Engineer: The target is a YCII-related domain-containing protein from Micrococcaceae.

Target sequence: MTAGDDPFGTTRQGRPVKKFMVLYTSPKPAEEALAEASPEAAEAGMKMWMDWAAKAGDGIVDLGTPLGGTKVLDGSSIADAEATLGGYSIIQADDLDAAVALMKGHPHFMSGEGATIQIHETLDIPGM

Starting nanobody, numbered sequentially along its chain: EVQLVESGGGLVKPGGSLRLSCAASGFTISDYLMAWFRQAPGKEREFVSAIGPDGDTIYADSVKGRFTISRDNAKNSLYLQMNSLRAEDTAVYYCAAINRDPNGENKLYWGQGTLVTVSS

Computed backbone of the complex, before any changes:
């Protein structure tokens, strides 16, 4: 079986799936949100993410992690920055519309006002 | 190379008990989040229980108090003790892991499942 196969579904033989970078933005840095969460809130959040993971199945290539400490480099300087990207995942699907469908109802939308999910198609590197 | 193999499913009467096992290979079970999921006929797969690296456990409301997740790090195995079984617990039960594969990804791995049937 190839990586990411879902026991509840089948990947069509010979048809490549596309990979997508998913970026979670948060109105609050992930480190702060994690530190402030009550045990009950953390448990509820984990249950919702696990339910989403079950539905997405083999569409998940990398569940990802929360993101924290952030620095910005512009070629001449290095600065600390607020961690506006709160996490990432890597998913696979036939096309962008299918990738969007995998993310509908994702628990991240319940994390606070202004929470967004960006889905970016990865592109092949020529010759690689 | 990463494998999850479930066993212990079967037919049991309501009120009975079963213990499910999941043998893991290719990674160290105590370093990662391990979980049980289930899928009843015609329904979406749903979360049952999880145990984290620190030993903290989480249960779906429908099974809390009846099911107990545990692991044996020496045997690299995950368990689900299911007591007071009900007809609605009938499902294929899946062992799952969020683990780092050889490419450094936090991949969600699934076993092949073991059938539990609760019936008079």
């Amino acid at each position: 079986m190839t990586a990411g196969d879902d026991p509840f579904g089948t990947t069509r033989q010979g048809r490549p799936v596309k990979k997508f970078m998913v970026l979670y933005t948060s109105p609050k840095p992930a480190e702060e949100a994690l530190a402030e969460a009550s045990p009950e809130a953390a448990e509820a959040g984990m249950k919702m993410w696990m339910d989403w993971a079950a539905k997405a199945g083999d569409g998940i290539v990398d569940l990802g992690t929360p993101l924290g400490g952030t620095k910005v480099l512009d070629g001449s300087s290095i600065a600390d920055a607020e961690a506006t990207l709160g996490g990432y995942s890597i998913i696979q699907a036939d096309d962008l519309d299918a990738a969007v469908a995998l993310m509908k109802g994702h628990p991240h939308f319940m994390s606070g006002e202004g929470a967004t999910i960006q889905i970016h198609e990865t592109l092949d590197i020529p010759g690689m | 190379e990463v494998q999850l193999v479930e066993s212990g499913g079967g037919l049991v009467k309501p009120g009975g008990s079963l213990r499910l096992s999941c043998a893991a290979s290719g990674f160290t079970i105590s370093d990662y989040l391990m979980a049980w999921f289930r899928q009843a006929p015609g329904k979406e797969r749903e979360f049952v229980s999880a145990i984290g690296p620190d030993g903290d456990t989480i249960y779906a409301d429908s099974v809390k108090g009846r099911f107990t997740i545990s692991r044996d790090n020496a045997k690299n195995s995950l368990y689900l003790q299911m007591n007071s079984l009900r007809a609605e617990d009938t499902a294929v039960y899946y062992c799952a892991a969020i683990n780092r594969d050889p490419n450094g990804e936090n991949k969600l791995y699934w076993g092949q499942g073991t059938l539990v049937t609760v019936s008079s």

Analyst: All structures and binding effects here are model predictions, not experimental findings.

Engineer: What happens with L33N, E105L and L108E in the binder?

Analyst: This mutant underperforms badly in silico. In the starting design, our baseline, L33 rests on target M50, E105 meets target D62, and L108 grazes target A53 and I60. The mutant has no reliable pose. Putting polar groups beside nonpolar target residues may be the cost.

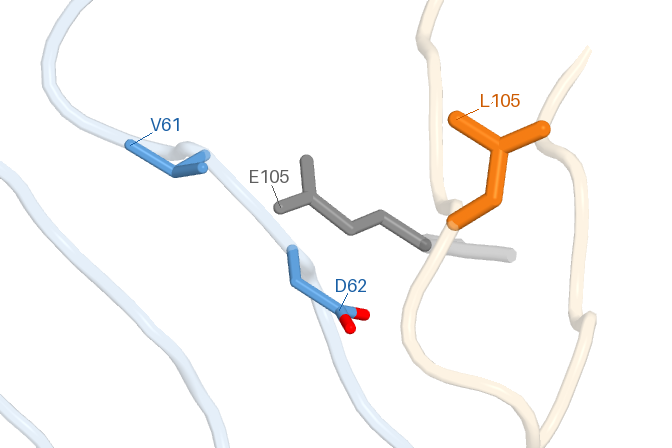
E105L beside target V61 and D62, with the old side chain gray, the new one orange and target residues blue. The close-ups each come from a single predicted structure, whose polar contacts are dashed; the text counts only contacts that most of the models share.

Engineer: What about Y59N, N106E and L108F?

Analyst: They are predicted to impair binding. The baseline makes backbone hydrogen bonds from Y59 to target K47 and from N106 to target D62 and L63. The mutant cannot be placed confidently, though a glutamate at 106 could plausibly repel target D62.

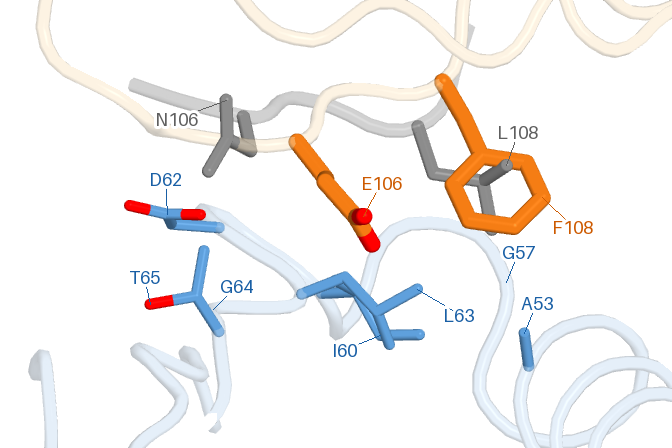
N106E and L108F near target A53, I60, D62 and L63.

Engineer: How do L33V, I58D and N106Y fare?

Analyst: Predicted binding is severely impaired, and no dependable pose emerges. Binder I58, in CDR2, normally lies against target E43, M46 and K47. Aspartate would remove that nonpolar surface and bring a negative charge near target E43, but its effect is not isolated.

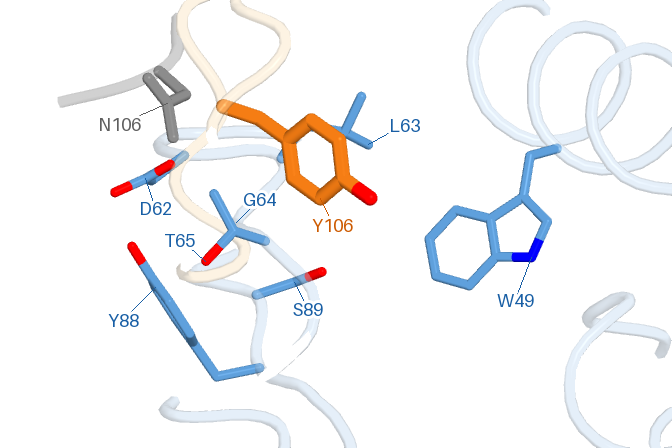
N106Y overlaid on the baseline pose, near target W49, D62, L63 and Y88.

Engineer: And I98D, N106L and L108G?

Analyst: The mutant underperforms by a wide margin in silico, leaving its contacts uncertain. Baseline I98 presses against target L63, a poor partner for a charged aspartate. Glycine at 108 also removes a side chain and may loosen CDR3.

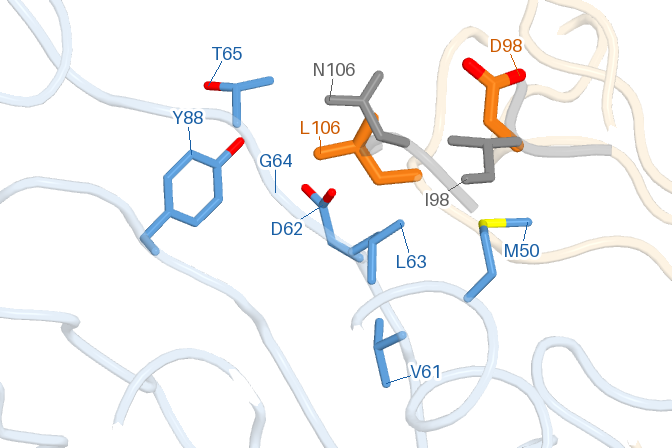
N106L and I98D overlaid on the baseline pose, near target M50, D62 and L63.

Engineer: What do I58A, Y59I and L108G do?

Analyst: They are predicted to impair binding greatly. Without a trustworthy pose, I can only infer that trimming two side chains loses useful surface: I58 against target M46 and its neighbors, and L108 at the edge of target A53 and I60.

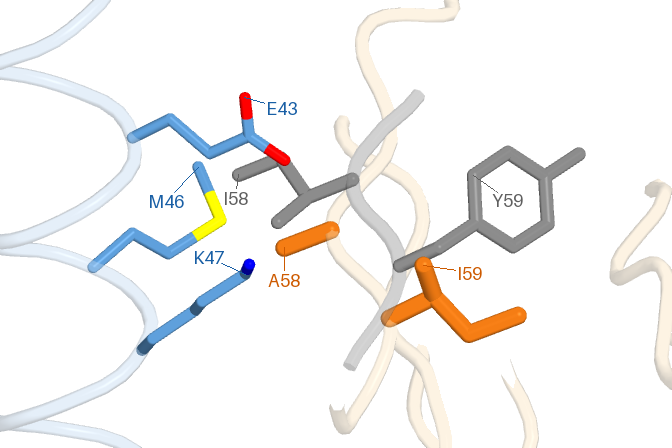
I58A and Y59I beside target E43, M46 and K47.

Engineer: Suppose we pair E105S with L108E.

Analyst: That pair underperforms heavily in silico, with no clear binding arrangement. Serine shortens the side chain that meets target D62. Glutamate puts a charge beside target A53 and I60, whose side chains would offer it no compensation for lost water.

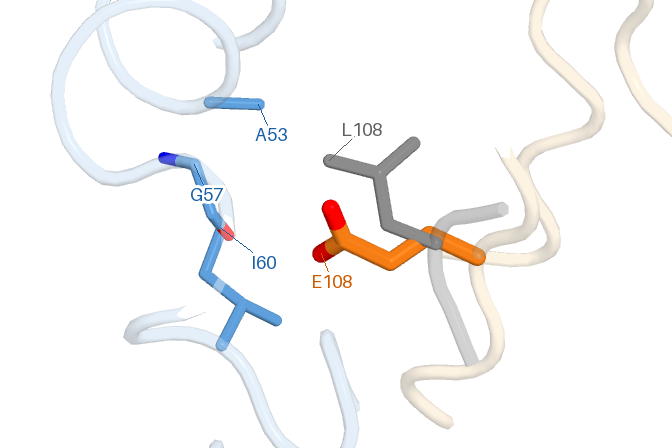
L108E overlaid on the baseline pose, near target A53, G57 and I60.

Engineer: What about aspartates, N106D and L108D?

Analyst: Modelled binding is sharply impaired, and the pose is unresolved. N106 hydrogen-bonds with target D62, so the similarly shaped aspartate could set two negative charges together. D108 would face the nonpolar patch that leucine brushes.

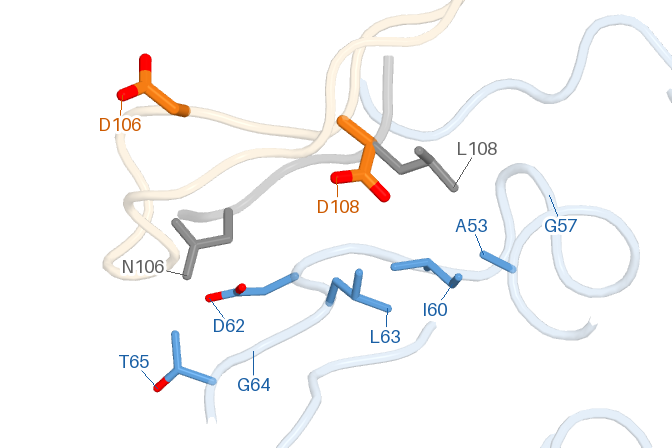
N106D and L108D overlaid on the baseline pose, near target A53, I60, D62 and L63.

Engineer: And aromatics, K107F and L108Y?

Analyst: The mutant strongly underperforms in silico. The original contacts are light, K107 with target V61 and L108 with target A53 and I60, and the new ones cannot be assigned. Bulky rings may disturb how the loop sits.

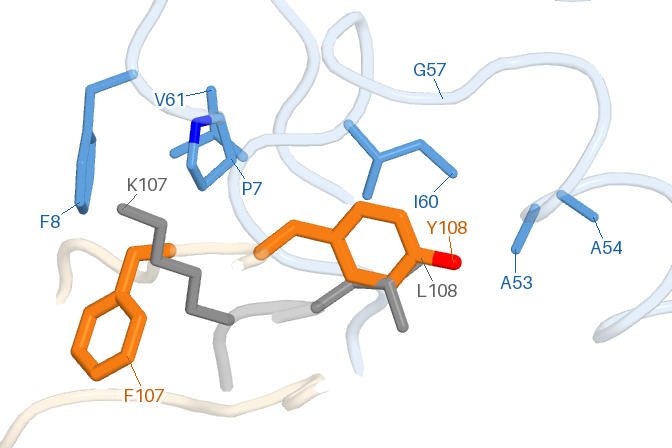
L108Y and K107F near target P7, F8, A53, I60 and V61.

Engineer: How does I58Q with K107Q compare?

Analyst: It is predicted to impair binding severely and gives no credible pose. Glutamine may be too polar to replace I58 against target M46. The replacement at 107 also removes a positive charge, and either change could matter.

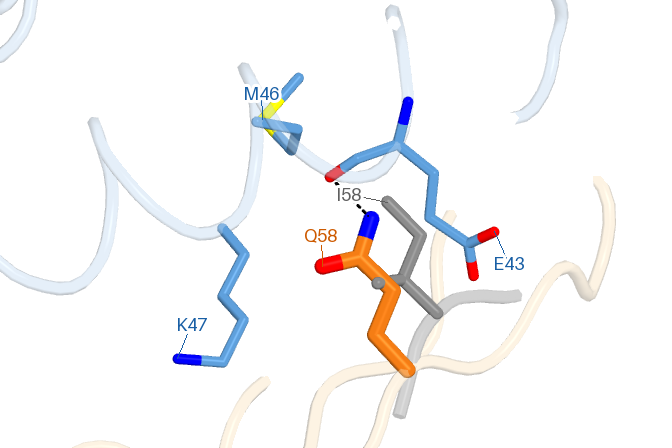
I58Q beside target E43, M46 and K47.

Engineer: What comes of G52F and N106L?

Analyst: Predicted binding is about unchanged, so the baseline stays. F52 reaches target M46, where glycine has no steady contact. L106 keeps the backbone hydrogen bonds with target D62 and L63 and adds packing against the latter. However, binder L33 loses contact with target M50, so gains and losses may cancel.

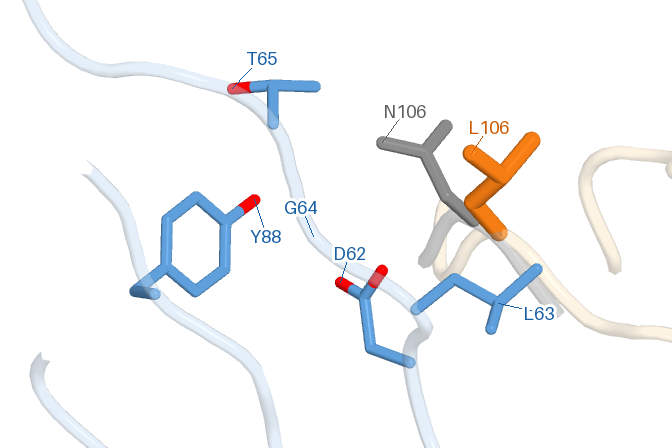
N106L near target D62, L63, G64, T65 and Y88.

Engineer: What about I58V and K107G?

Analyst: This mutant underperforms in silico, and its placement is uncertain. Valine is one carbon smaller than isoleucine and may cover target E43, M46 and K47 less well. Glycine could also make CDR3 more mobile beside target V61.

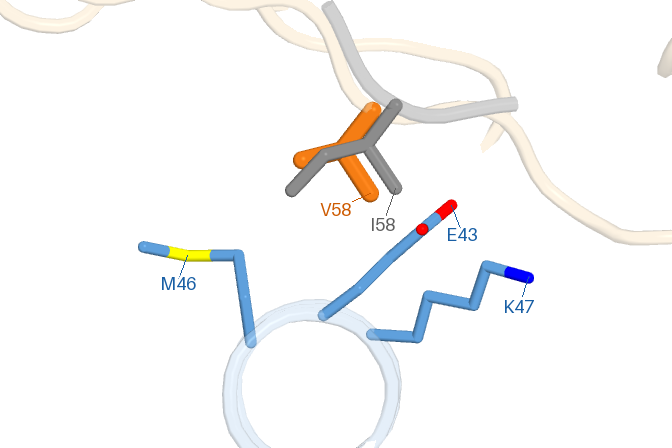
I58V beside target E43, M46 and K47.

Engineer: How about L33V, E105L and N106L together?

Analyst: They outperform the baseline in silico, and all three carry forward. L106 again adds packing on target L63 while preserving the backbone bonds. L105 still lies against target D62, without glutamate's like charge. V33 only grazes target M50, and binder I58 loses its contact with target K47.

Extra nonpolar contact and less repulsion may outweigh those losses. Each replacement also appears in an earlier losing mutant, which shows how little a combined result says about any one member.

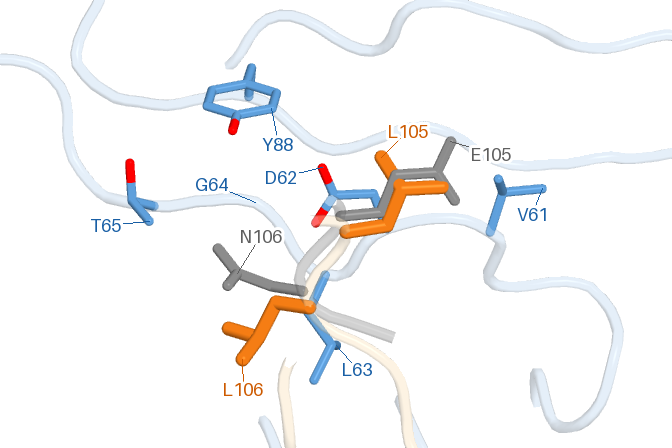
N106L and E105L near target V61, D62, L63 and Y88.

Engineer: From that baseline, what do P53G and L106F do?

Analyst: They are predicted to impair binding. F106 keeps leucine's backbone bonds and its contact with target L63, and binder position 53 has no steady contact either way. The contacts don't explain the loss, but the pose shifts, perhaps reflecting the larger ring or a more flexible CDR2.

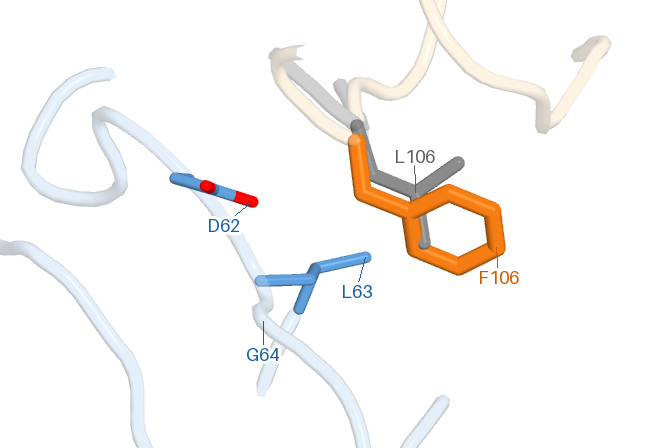
L106F beside target D62, L63 and G64.

Engineer: And I98F, L106G and K107V?

Analyst: The mutant underperforms drastically in silico and has no convincing pose. In this baseline, I98 touches target M50 and L63, and L106 shares the latter. Glycine would remove the side-chain packing at 106, while phenylalanine might crowd the space isoleucine fills.

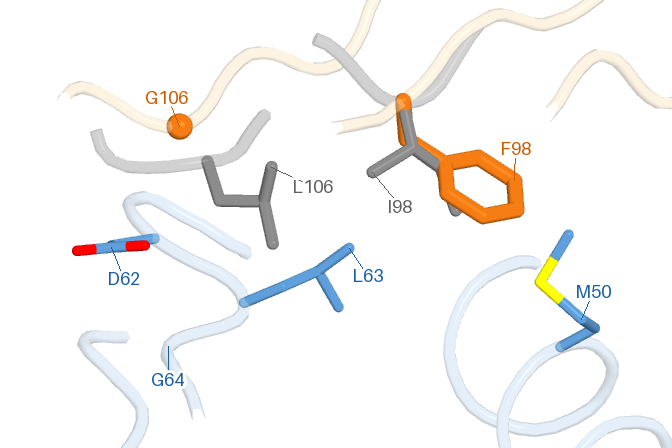
L106G and I98F overlaid on the baseline pose, near target M50, D62 and L63.

Engineer: What happens with V33A and L105N?

Analyst: The mutant roughly matches the baseline in silico and is not kept. A33 gives up the faint contact with target M50, N105 touches target V61 as well as D62, and the pose moves. Position 105 therefore seems to tolerate a neutral polar side chain, at least in this pairing.

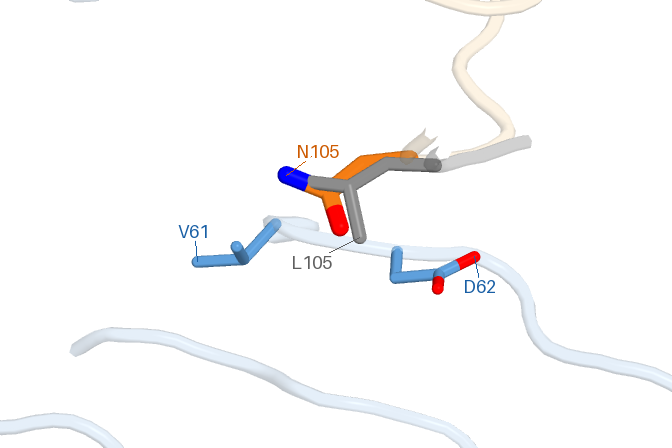
L105N beside target V61 and D62.

Engineer: How do Y32F and L108M fare?

Analyst: They are predicted to improve binding, and both join the baseline. Binder position 32 has no steady target contact before or after. L108 by now rests on target A53, and methionine reaches target M50 as well. Binder A50 also gains contact with target M50, while binder R45 leaves target A54 and binder K64 loses its salt bridge to target E43.

A flexible nonpolar chain may fit here better than the acids, rings or glycine seen earlier, although Y32F could contribute.

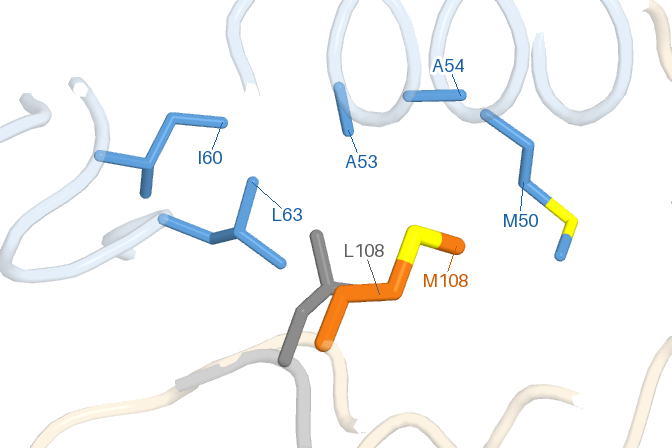
L108M near target M50, A53, A54, I60 and L63.

Engineer: What about A50G with R100E?

Analyst: Computed binding is greatly impaired, with no reliable pose. Glycine deletes the methyl group of binder A50, which sits against target M50. Binder R100 only brushes target T65, but reversing its charge could be unfavorable near the loop carrying target D62.

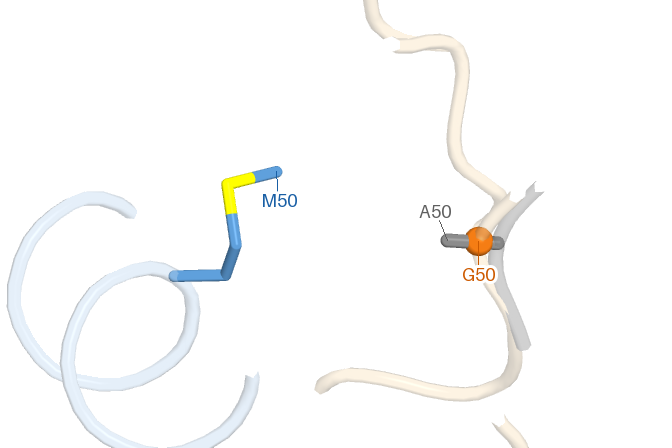
Binder A50G beside target M50.

Engineer: And I29F with N99G?

Analyst: This mutant outperforms in silico and becomes the baseline. Neither position contacts the target steadily, before or after. Elsewhere, binder K64 regains its salt bridge with target E43, and binder K107 gains a hydrogen bond to the backbone of target V61. Binder I98 and M108 both lose their packing against target M50. The benefit is probably indirect, perhaps through loop shape, and cannot be assigned to either replacement.

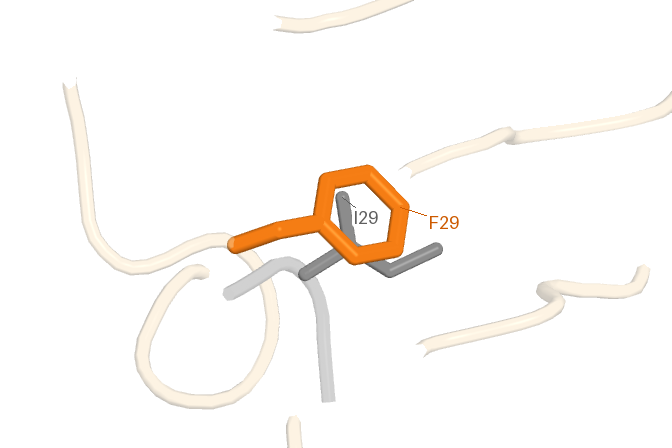
I29F, with no target residue close enough to be drawn.

Engineer: Which design is best overall?

Analyst: The one carrying I29F, Y32F, L33V, N99G, E105L, N106L and L108M. It far outperforms the starting nanobody in silico, although its predicted interface is only moderately confident.

Its sequence is: EVQLVESGGGLVKPGGSLRLSCAASGFTFSDFVMAWFRQAPGKEREFVSAIGPDGDTIYADSVKGRFTISRDNAKNSLYLQMNSLRAEDTAVYYCAAIGRDPNGLLKMYWGQGTLVTVSS

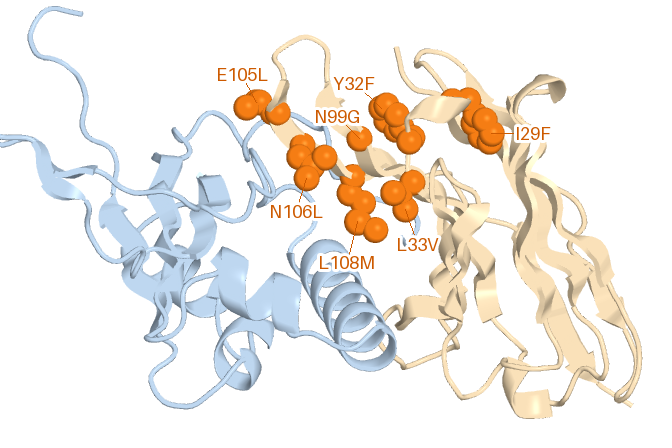
The whole final complex, with the target pale blue, the binder pale orange and side chains that differ from the start as orange spheres.

Engineer: What does this target want from a binder?

Analyst: The predictions favor nonpolar coverage of its helical face. Binder F37, F47 and A50 meet target M50, I58 meets target M46, M108 meets target A53, and F37 and W110 meet target A54. Polar contacts accompany these: salt bridges from binder D61 to target K47 and binder K64 to target E43, and backbone hydrogen bonds from binder F47 to target D51 and binder Y59 to target K47. The framework positions are never varied, so their role rests on modelled contacts alone.

Along the target loop from V61 to L63, the predictions favor hydrogen bonds from binder 106 and 107, with leucine at 106 and lysine at 107. An uncharged residue at 105, leucine or asparagine, appears to suit target D62. Isoleucine at 58 and 98 and methionine at 108 belong to the preferred set, and loop residues without direct contacts can matter too.

They disfavor acids at binder 58, 98, 100, 106 or 108, aromatic rings at 98 or 106 through 108, a smaller or polar residue at 58, and glycine at 50 or 106 through 108. Every mutant combines replacements, so these preferences are inferred from patterns across them.